The surface covered here is a mostly nonpolar patch on a lipid II-degrading bacteriocin from unclassified Pseudomonas, a toxin that attacks a precursor of the bacterial cell wall. One target helix runs through its centre, carrying aromatic and aliphatic side chains with a lysine and a serine among them. Shorter helical stretches and loops frame it. The sequence shown may be one domain of the full protein.

Target: METPKLSGGTFSPVKALAHYLWGKGEKLEVDINTIGLQIREHKLSLLKQTIKSTKSPGTYHLVDPKVAYDTGKDSLISGAYLGRITLHVEGDFTRNQDTSWRFLGTVKAYHDFYDFDKSDRPLALEQLTTAGRALPGKGYEINISGEHKIHLIGKGFQTPNF

The first parent is a minibinder of 65 residues that lays three helices against this patch.

Starting design: MAELQLLLDLPVFVATKSERLRRRFLRFVDRMERNAAKYSDEEELRIRREARAEMEEAAEEEARQ

Here is the predicted structure of the unmutated complex.
């Protein structure tokens, strides 16, 4: 009894749409490390605020339990089958006396849905909105499993958008 | 973007065709997904273009039979 998976390769959007058409609503699995996340401090509001406001050297544990994240900004591939997702970001922020900092974080994702439901739907379904409604497909859950480690570094109190 | 859109149109194209073509297409997709780490981006793009043309040709042959 194998749960089907998306590889994160260039055919994953094709497989995701094929699964909508013929997958009978069964879950798909995605490894969080295959979806091309490019997480930077300016994309994480709690970390951004912490960089701005934390003046004293030390280590501070941060928990941002629900981060709205647009996968399409990082990857046209994963954006085509995931769209916007919700992340859990947790880790340790360290401020040094010379104003340098680091964040050692663990990122997990909540499950997502592949269907025509609302503004969070995958890019592929957005492009198929009219024709897709004529197709006899069935929406399904995408379980995004695993942990994605991030190691961010910087200096000072601003978070420029790179 | 045009190339991603063409790739995404392939399942829609196949959906209007025979069950035999659908099974051939699904086996192809499963193969590409299993081998995703083996191909460079250039090789995957070439394979994608060839697959679309092959599926279109096979569908035309079935329609004539």
């Amino acid at each position: 009894m194998e749960t089907p998976k998306l590889s994160g390769g260039t055919f994953s959007p094709v497989k995701a749409l094929a699964h909508y058409l013929w997958g009978k609503g069964e879950k798909l699995e995605v490894d969080i490390n295959t979806i091309g996340l490019q997480i930077r401090e300016h994309k994480l509001s709690l970390l951004k605020q912490t960089i701005k406001s934390t003046k004293s050297p030390g280590t501070y544990h941060l928990v941002d339990p629900k981060v709205a994240y647009d996968t399409g900004k990082d990857s046209l591939i994963s954006g085509a089958y995931l769209g916007r997702i919700t992340l859990h970001v947790e880790g340790d922020f360290t401020r040094n006396q010379d104003t340098s900092w680091r964040f050692l974080g663990t990122v997990k994702a909540y499950h997502d849905f592949y269907d025509f439901d609302k503004s969070d739907r995958p890019l592929a379904l957005e492009q198929l909105t009219t024709a897709g409604r004529a197709l006899p497909g069935k929406g399904y859950e995408i379980n995004i499993s695993g942990e994605h480690k991030i190691h961010l570094i910087g200096k000072g109190f601003q978070t420029p958008n790179f | 973007m045009a190339e991603l859109q063409l790739l995404l149109d392939l399942p829609v194209f196949v959906a209007t065709k025979s069950e035999r073509l659908r099974r051939r297409f699904l086996r192809f997709v499963d193969r590409m997904e299993r081998n995703a780490a083996k191909y460079s981006d250039e090789e995957e793009l070439r394979i994608r273009r060839e697959a679309r043309a092959e599926m279109e040709e096979a569908a035309e042959e079935e329609a004539r039979q």

The target's central helix offers Phe11, Pro13, Val14, Leu17, Ala18 and Trp22 as nonpolar contacts, with Ser12 and Lys15 as polar ones. Leu76, Ala80 and Ala124 extend the greasy surface, while the loops add Lys5, Ser7, Thr10 and Leu135. In the parent, binder helix 1 covers the aliphatic part, helix 2 runs from Trp22 to Ser7, and helix 3 reaches Thr10 and Phe11. The structures, and every verdict on whether a replacement strengthens, weakens or preserves binding, are computed rather than measured. Whether any of these designs really binds is unknown.

### R22E + I47M

Arg22 of the binder, on helix 2, lies against the target's Trp22. Ile47, on helix 3, has only a slight contact with the target's Phe11. The mutant replaces them with glutamate and methionine.

It is expected to be a much weaker binder, and the parent stays unchanged. The model gives no reliable placement, so the new contacts are unknown. Arginine's positive charge suits an electron-rich tryptophan and glutamate's negative charge does not, which may contribute, but the effect of I47M is not separated.

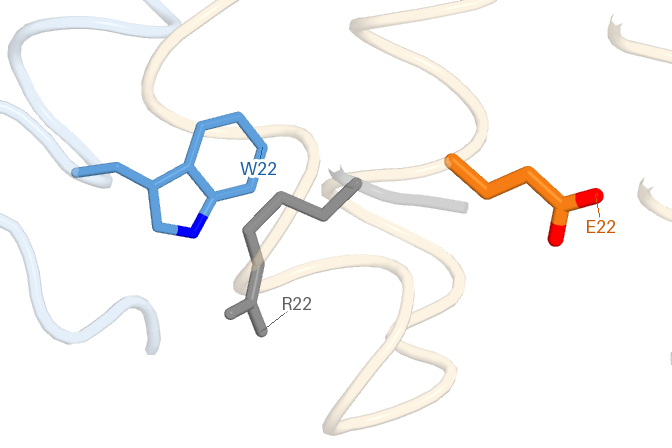
R22E beside the target's Trp22, drawn in the parent's pose, with the old side chain gray, the new one orange and the target blue. Throughout, dashed lines are the polar contacts of just the one model drawn; the discussion ignores those that don't recur across predictions.

### Q5I

Gln5 sits on helix 1 at the edge of the interface, where it makes a light contact with the target's Gln127. Isoleucine takes its place.

The replacement is predicted to be severely damaging, so Gln5 is kept. No dependable pose shows what isoleucine would touch. A nonpolar side chain is a poorer partner for a polar glutamine, but the original contact is so slight that it hardly explains a loss of this size.

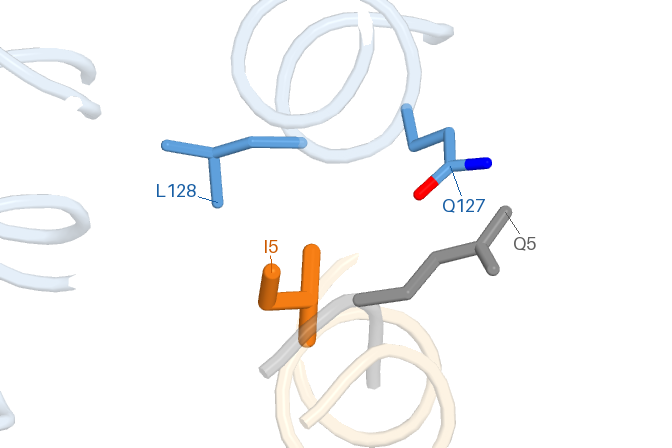
Q5I near the target's Gln127 and Leu128.

### P11N

Pro11, on helix 1, rests against the target's Val14 and Leu17 in the middle of the nonpolar patch. Asparagine replaces it.

A much weaker binder is expected, and the parent keeps its proline. The contacts of Asn11 cannot be read with confidence. Asparagine gives up proline's rigid, nonpolar ring, a plausible reason for the loss.

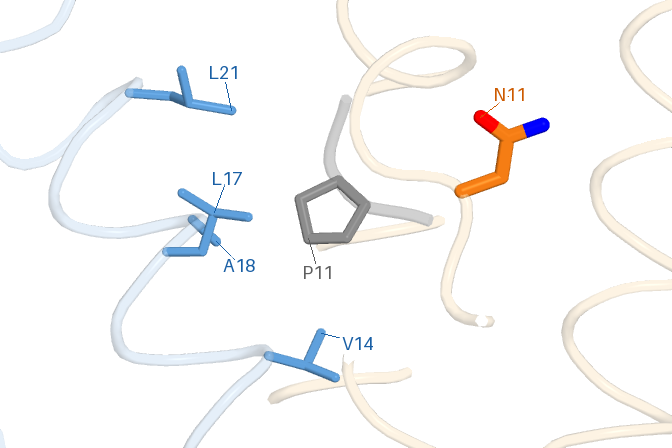
P11N facing the target's Val14, Leu17, Ala18 and Leu21, drawn in the parent's pose.

### M1L + V29W + E33Y

Three binder residues change together. Met1, in the loop before helix 1, touches the target's Leu76. Val29, on helix 2, lies against Lys15. Glu33, further along helix 2, hydrogen-bonds to Ser7 and Ser12, including their backbones, and also contacts Lys15.

The combination is predicted to be strongly damaging, and none of it is carried forward. The mutant has no trustworthy pose. Tyrosine lacks the negative charge that glutamate holds near Lys15, a likely cost, though the three replacements cannot be told apart.

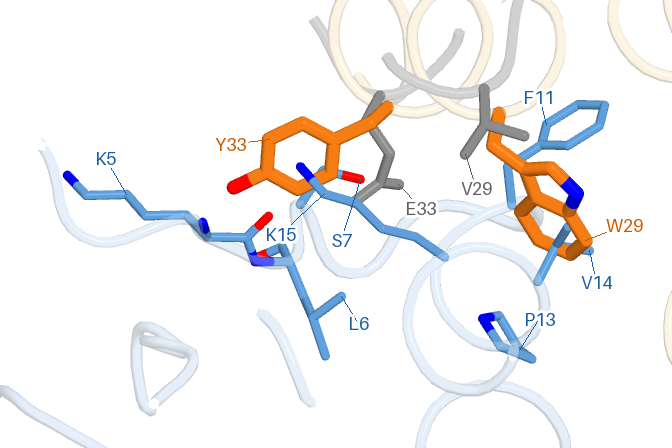
V29W and E33Y around the target's Lys5, Leu6, Ser7, Phe11, Pro13, Val14 and Lys15, drawn in the parent's pose.

### M1Q + E33Y

Here E33Y comes with a different partner. Met1 again starts out against the target's Leu76, and Glu33 against Ser7, Ser12 and Lys15.

This mutant, too, is expected to bind far more weakly than the parent, which remains in place. Its new contacts are not resolved. The missing charge opposite Lys15 again fits the result, but M1Q also puts a polar side chain where a nonpolar one met leucine, so the blame stays shared.

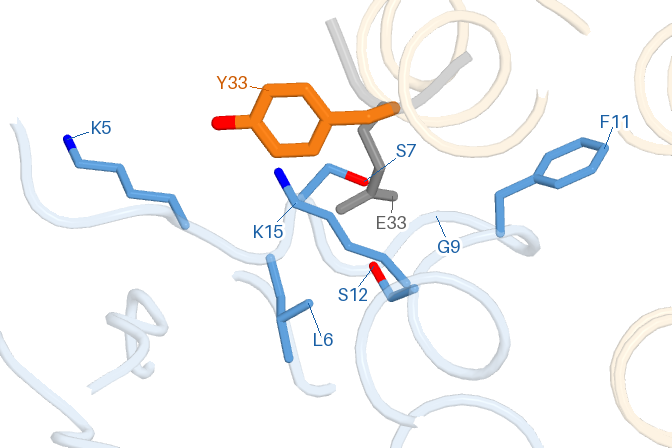
E33Y around the target's Lys5, Leu6, Ser7, Gly9, Phe11, Ser12 and Lys15, drawn in the parent's pose.

### P11Y

Pro11 of helix 1, seated on the target's Val14 and Leu17, becomes tyrosine, a much larger and aromatic side chain.

The replacement is predicted to be highly damaging, and Pro11 stays. Where the tyrosine would settle is uncertain. Because it is bulky where asparagine is polar, neither property alone accounts for both results. What the two share is the absence of proline's rigid ring.

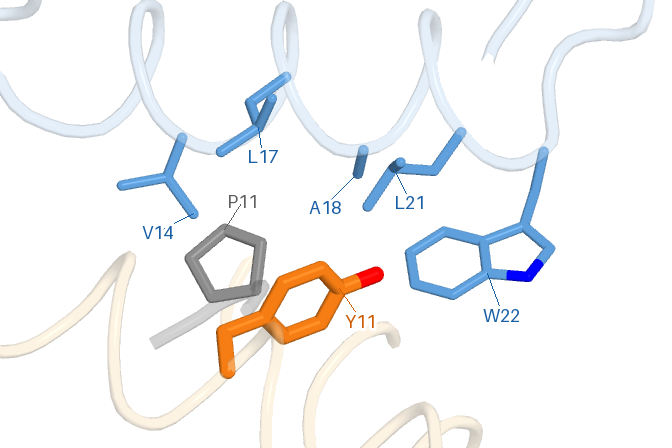
P11Y facing the target's Val14, Leu17, Ala18, Leu21 and Trp22.

### P11I

Isoleucine now replaces Pro11, again at the contact with the target's Val14 and Leu17. It is nonpolar, like the side chains it would face.

Even so, the mutant is expected to be a much weaker binder than the parent, which is retained. The modelled complex is too uncertain to give new contacts. Matching the polarity of the patch therefore seems insufficient at this position, which again points towards something particular to proline.

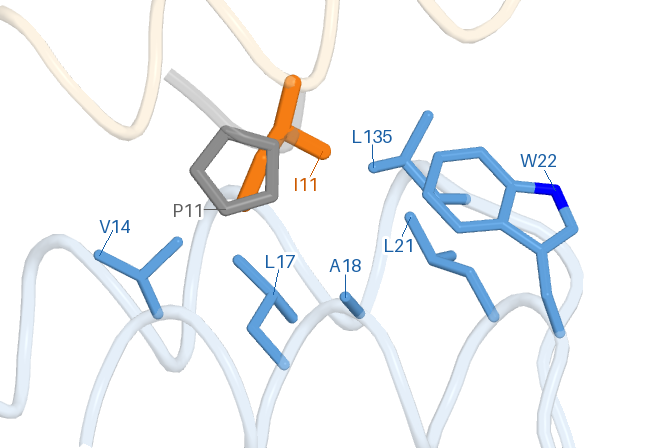
P11I facing the target's Val14, Leu17, Ala18, Leu21, Trp22 and Leu135.

### V29T + D30A

Both residues lie on helix 2 and face the target's Lys15: Val29 by direct contact, Asp30 through a salt bridge. Threonine and alanine replace them.

The pair is predicted to be strongly damaging, and the parent keeps both original residues. No firm pose shows what remains around Lys15. Alanine cannot form the salt bridge, the simplest explanation available, although V29T may also contribute.

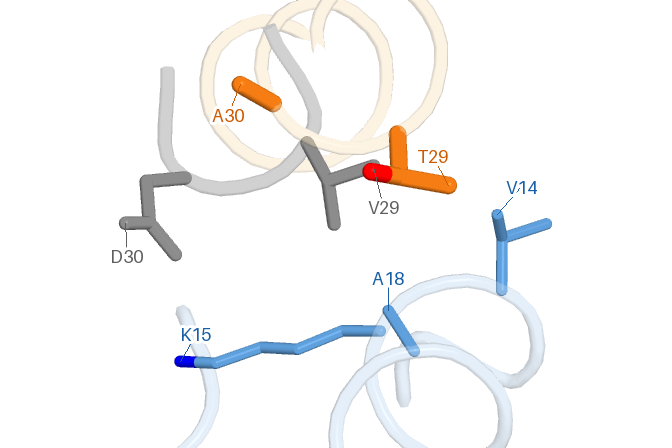
V29T and D30A near the target's Val14, Lys15 and Ala18.

### L4H + L7M + A36P

Leu4 and Leu7 belong to helix 1. The first touches the target's Leu76, the second Phe11 and Val14. Ala36, in the loop after helix 2, only grazes Ser7 and Gly9. They become histidine, methionine and proline.

Relative to the parent, which is kept, a far weaker binder is expected. The new contacts cannot be assigned. Histidine is more polar than the leucine that meets Leu76, a possible source of loss, but the three replacements are not tested separately.

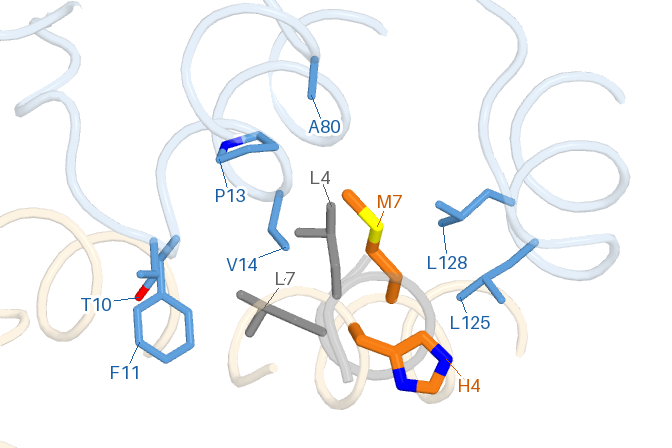
L4H and L7M near the target's Thr10, Phe11, Pro13, Val14, Ala80, Leu125 and Leu128.

### P11A

Alanine replaces Pro11, the helix 1 residue lying on the target's Val14 and Leu17. It is small and nonpolar, so it brings neither bulk nor polarity.

The change is nonetheless predicted to be severely damaging, and proline remains in the parent. The mutant's pose is unreliable. With small, large, polar and nonpolar replacements all faring badly, the shared loss of proline's rigid ring is the inference that best fits the series.

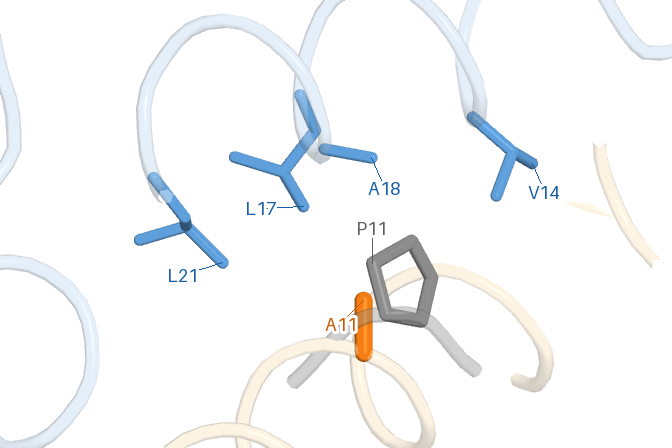
P11A facing the target's Val14, Leu17, Ala18 and Leu21.

### L7V + P11M + T16R

All three positions are on helix 1. Leu7 touches the target's Phe11 and Val14, Pro11 touches Val14 and Leu17, and Thr16 has no lasting contact with the target.

The triple mutant is expected to be a much weaker binder, so the parent is unchanged. Its contacts are undetermined. The loss of Pro11 agrees with the single replacements there, but any share due to L7V or T16R remains hidden.

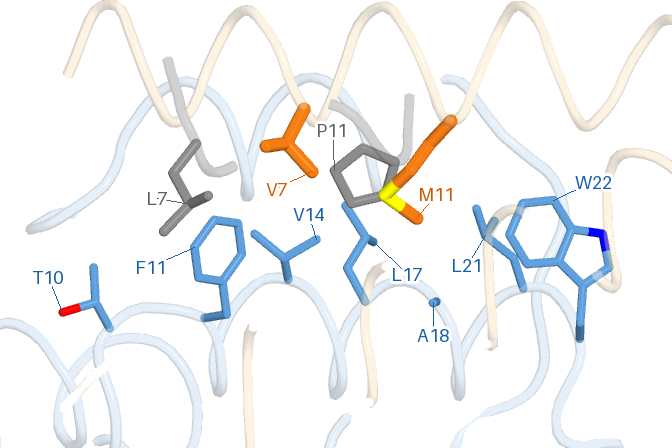
L7V and P11M near the target's Thr10, Phe11, Val14, Leu17, Ala18, Leu21 and Trp22.

### F25W + F28Y

Phe25 and Phe28 are neighbouring aromatic residues on helix 2. Phe25 lies between the target's Val14 and Trp22, and Phe28 meets Phe11. Tryptophan and tyrosine keep both positions aromatic.

The pair is predicted to be strongly damaging, and both phenylalanines are retained. The model does not settle on a pose. Tryptophan is larger and tyrosine adds a polar hydroxyl, so aromatic character alone is apparently not enough, though which change matters more is unclear.

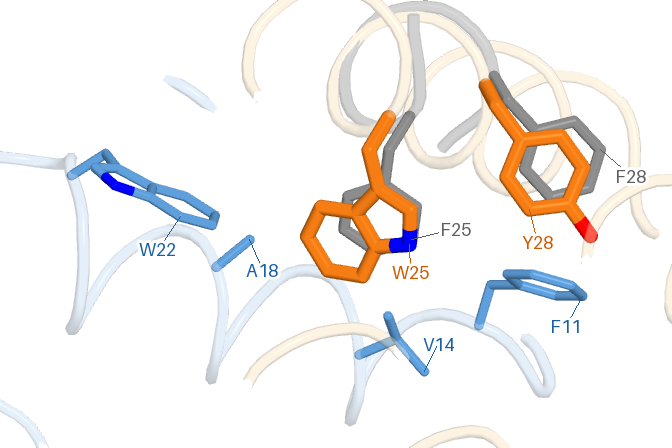
F25W and F28Y near the target's Phe11, Val14, Ala18 and Trp22.

### F25L

Phe25 changes alone here, from its place on helix 2 against the target's Val14 and Trp22, to leucine, which is nonpolar but not aromatic.

A much weaker binder is expected, and the parent keeps Phe25. What Leu25 would touch is not known with any confidence. Leucine is smaller and cannot offer an aromatic ring to Trp22, which may explain the loss.

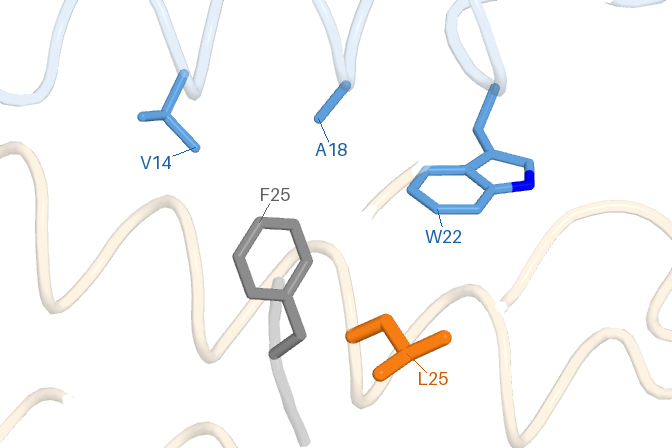
F25L near the target's Val14, Ala18 and Trp22.

### R48E

Arg48, on helix 3, lies against the target's Phe11. Glutamate reverses its charge.

This replacement is predicted to be advantageous, and Glu48 enters the parent. The new side chain still touches Phe11, the same partner as before. The listed contacts therefore do not explain the gain. They show only that a positive charge is not needed here.

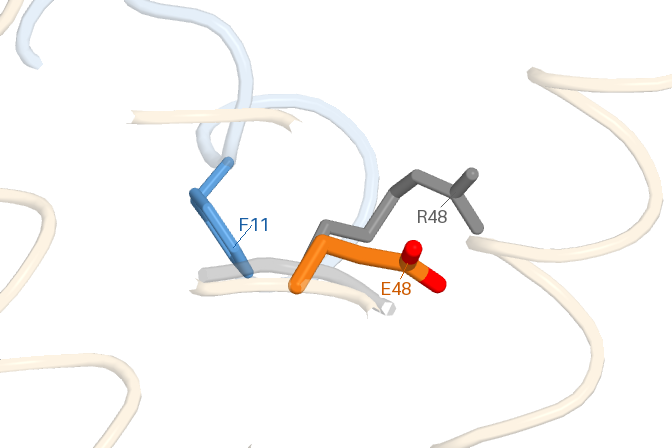
R48E beside the target's Phe11.

### L8F + F28M + E33Y

In the parent that now carries Glu48, Leu8 of helix 1 touches the target's Pro13, Leu17 and Ala124. On helix 2, Phe28 meets Phe11, and Glu33 holds Ser7, Ser12 and Lys15. All three are replaced.

The mutant is expected to be far weaker, and the parent stands. No clear pose emerges. F28M removes an aromatic ring and E33Y a negative charge. The latter fits the earlier E33Y mutants, but no single replacement can be held responsible.

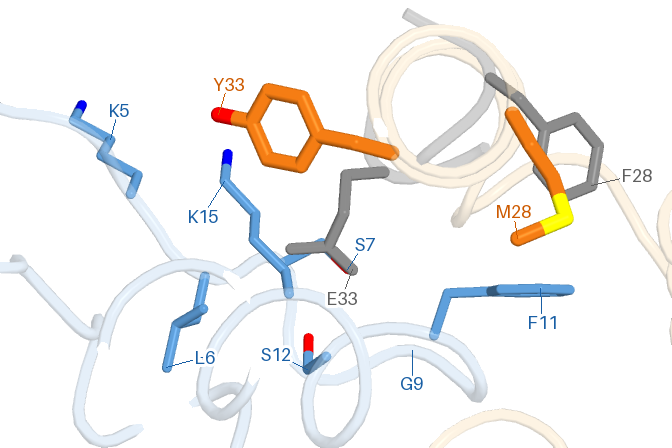
F28M and E33Y around the target's Lys5, Leu6, Ser7, Gly9, Phe11, Ser12 and Lys15, drawn in the parent's pose.

### L6E + L7A

These neighbours on helix 1 differ in role. Leu6 has no lasting contact with the target, whereas Leu7 touches Phe11 and Val14. They become glutamate and alanine.

Together they are predicted to be strongly damaging, and the parent keeps both leucines. Glu6 still makes no steady contact. Ala7 loses Phe11 and keeps only a faint touch on Val14, as its smaller side chain would suggest. Whether that lost contact accounts for the whole effect is uncertain.

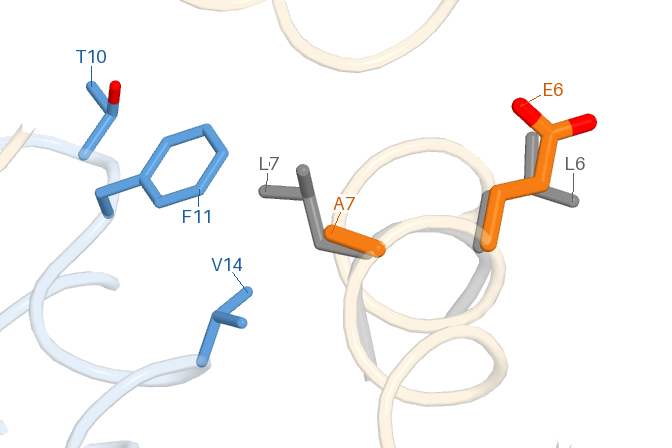
L6E and L7A near the target's Thr10, Phe11 and Val14.

### L7A + A37G + E48L

L7A appears again, with different company. Leu7 starts out on the target's Phe11 and Val14, Ala37 lies in a loop without steady contact, and Glu48 of helix 3 rests on Phe11.

This mutant is expected to be a stronger binder, and all three replacements join the parent. Ala7 again barely reaches Val14, Gly37 remains free of the target, and Leu48 stays on Phe11. A nonpolar leucine suits phenylalanine better than a charged glutamate, a likely contribution, though the replacements are not separated. L7A is evidently not damaging in every setting.

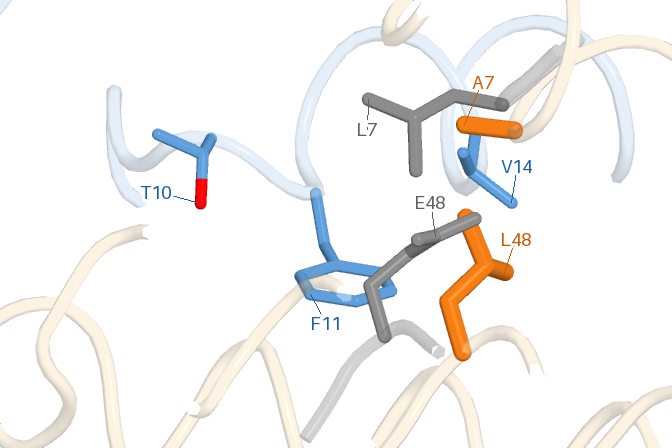
L7A and E48L near the target's Thr10, Phe11 and Val14.

### D30N + M32E + E33N

All three lie on helix 2. Asp30 forms a salt bridge with the target's Lys15, Met32 touches Phe11, and Glu33 hydrogen-bonds to Ser7 and Ser12 while contacting Lys15.

The combination is predicted to be highly damaging, and the parent is left as it was. This time the new contacts are visible. Asn30 keeps a hydrogen bond to Lys15 and Glu32 stays on Phe11. Asn33 hydrogen-bonds to Ser7 and, through its side chain, to the backbone of Lys5, but loses Ser12. Two negative charges near Lys15 are gone, a probable weakness, while the role of M32E stays open.

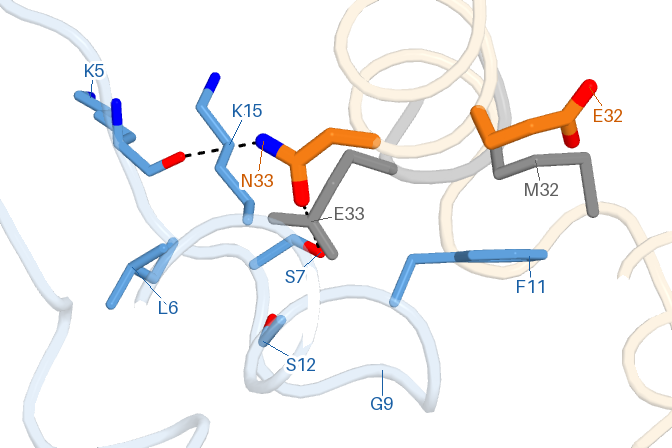
M32E and E33N around the target's Lys5, Leu6, Ser7, Gly9, Phe11, Ser12 and Lys15.

### E3L + L6E

Glu3 and Leu6, both on helix 1, make no steady contact with the target in the parent. Leucine replaces the first and glutamate the second.

The pair is predicted to be advantageous, and both replacements are carried forward. Leu3 now touches the target's Thr10, while Glu6 still has no lasting partner. Elsewhere, Val12 meets Leu135 and Phe25 reaches Ala18, while Ala15 leaves Trp22. The added nonpolar contacts may help, but the two replacements cannot be credited separately.

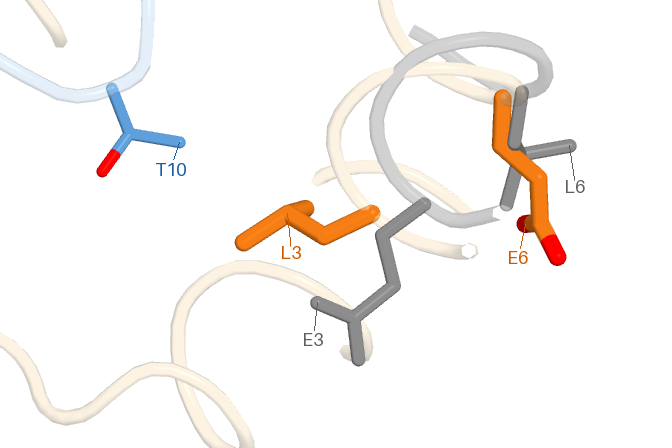
E3L and L6E near the target's Thr10.

### The resulting design

The best design overall is this most recent parent, which carries E3L, L6E, L7A, A37G and R48L relative to the start. It is expected to be a much stronger binder than the starting design, and its modelled interface is well defined.

Final design: MALLQEALDLPVFVATKSERLRRRFLRFVDRMERNAGKYSDEEELRILREARAEMEEAAEEEARQ

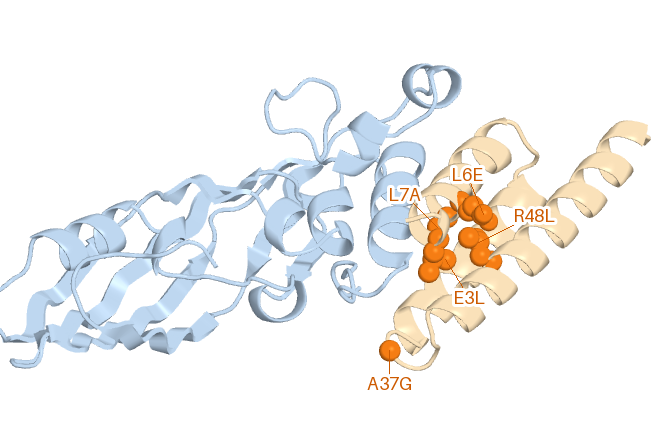
The whole final complex, with the target pale blue, the binder pale orange and the side chains that differ from the start shown as orange spheres.

### What this target wants from a binder

The predictions favor a nonpolar core on helix 1, with Leu8 on the target's Pro13 and Ala124, and Pro11 on Val14 and Leu17. Pro11 is the clearest requirement: asparagine, tyrosine, isoleucine and alanine are each predicted to be strongly damaging on their own. Gln5 is also best left alone, although its contacts do not show why.

On helix 2, the target's Trp22 and Val14 favor phenylalanine at binder position 25, since leucine alone is predicted to be damaging there. Arg22 also suits Trp22, but its replacement is tested only alongside another. Phe28 and Met32 cover the target's Phe11, and changes to them likewise come only in combinations.

Near the target's Lys15, Ser7 and Ser12, the favored side chain is acidic. Every mutant that neutralizes Glu33 or Asp30 is predicted to be much weaker, yet none isolates either residue. Keeping Glu33 is the cautious choice, and the final interface retains its hydrogen bonds.

Helix 3 is more adaptable. At position 48, glutamate is predicted to improve on arginine, and leucine belongs to a further improved combination. All three touch the target's Phe11, so contact alone does not rank them.

Positions 6 and 7 call for the most care. L6E and L7A together are predicted to be damaging in one parent, yet both are present in the final design, so their effect appears to depend on the surrounding sequence. The safest course is to preserve Pro11 and Phe25, keep acidic groups near Lys15, and judge replacements at the edges in the context of the whole design.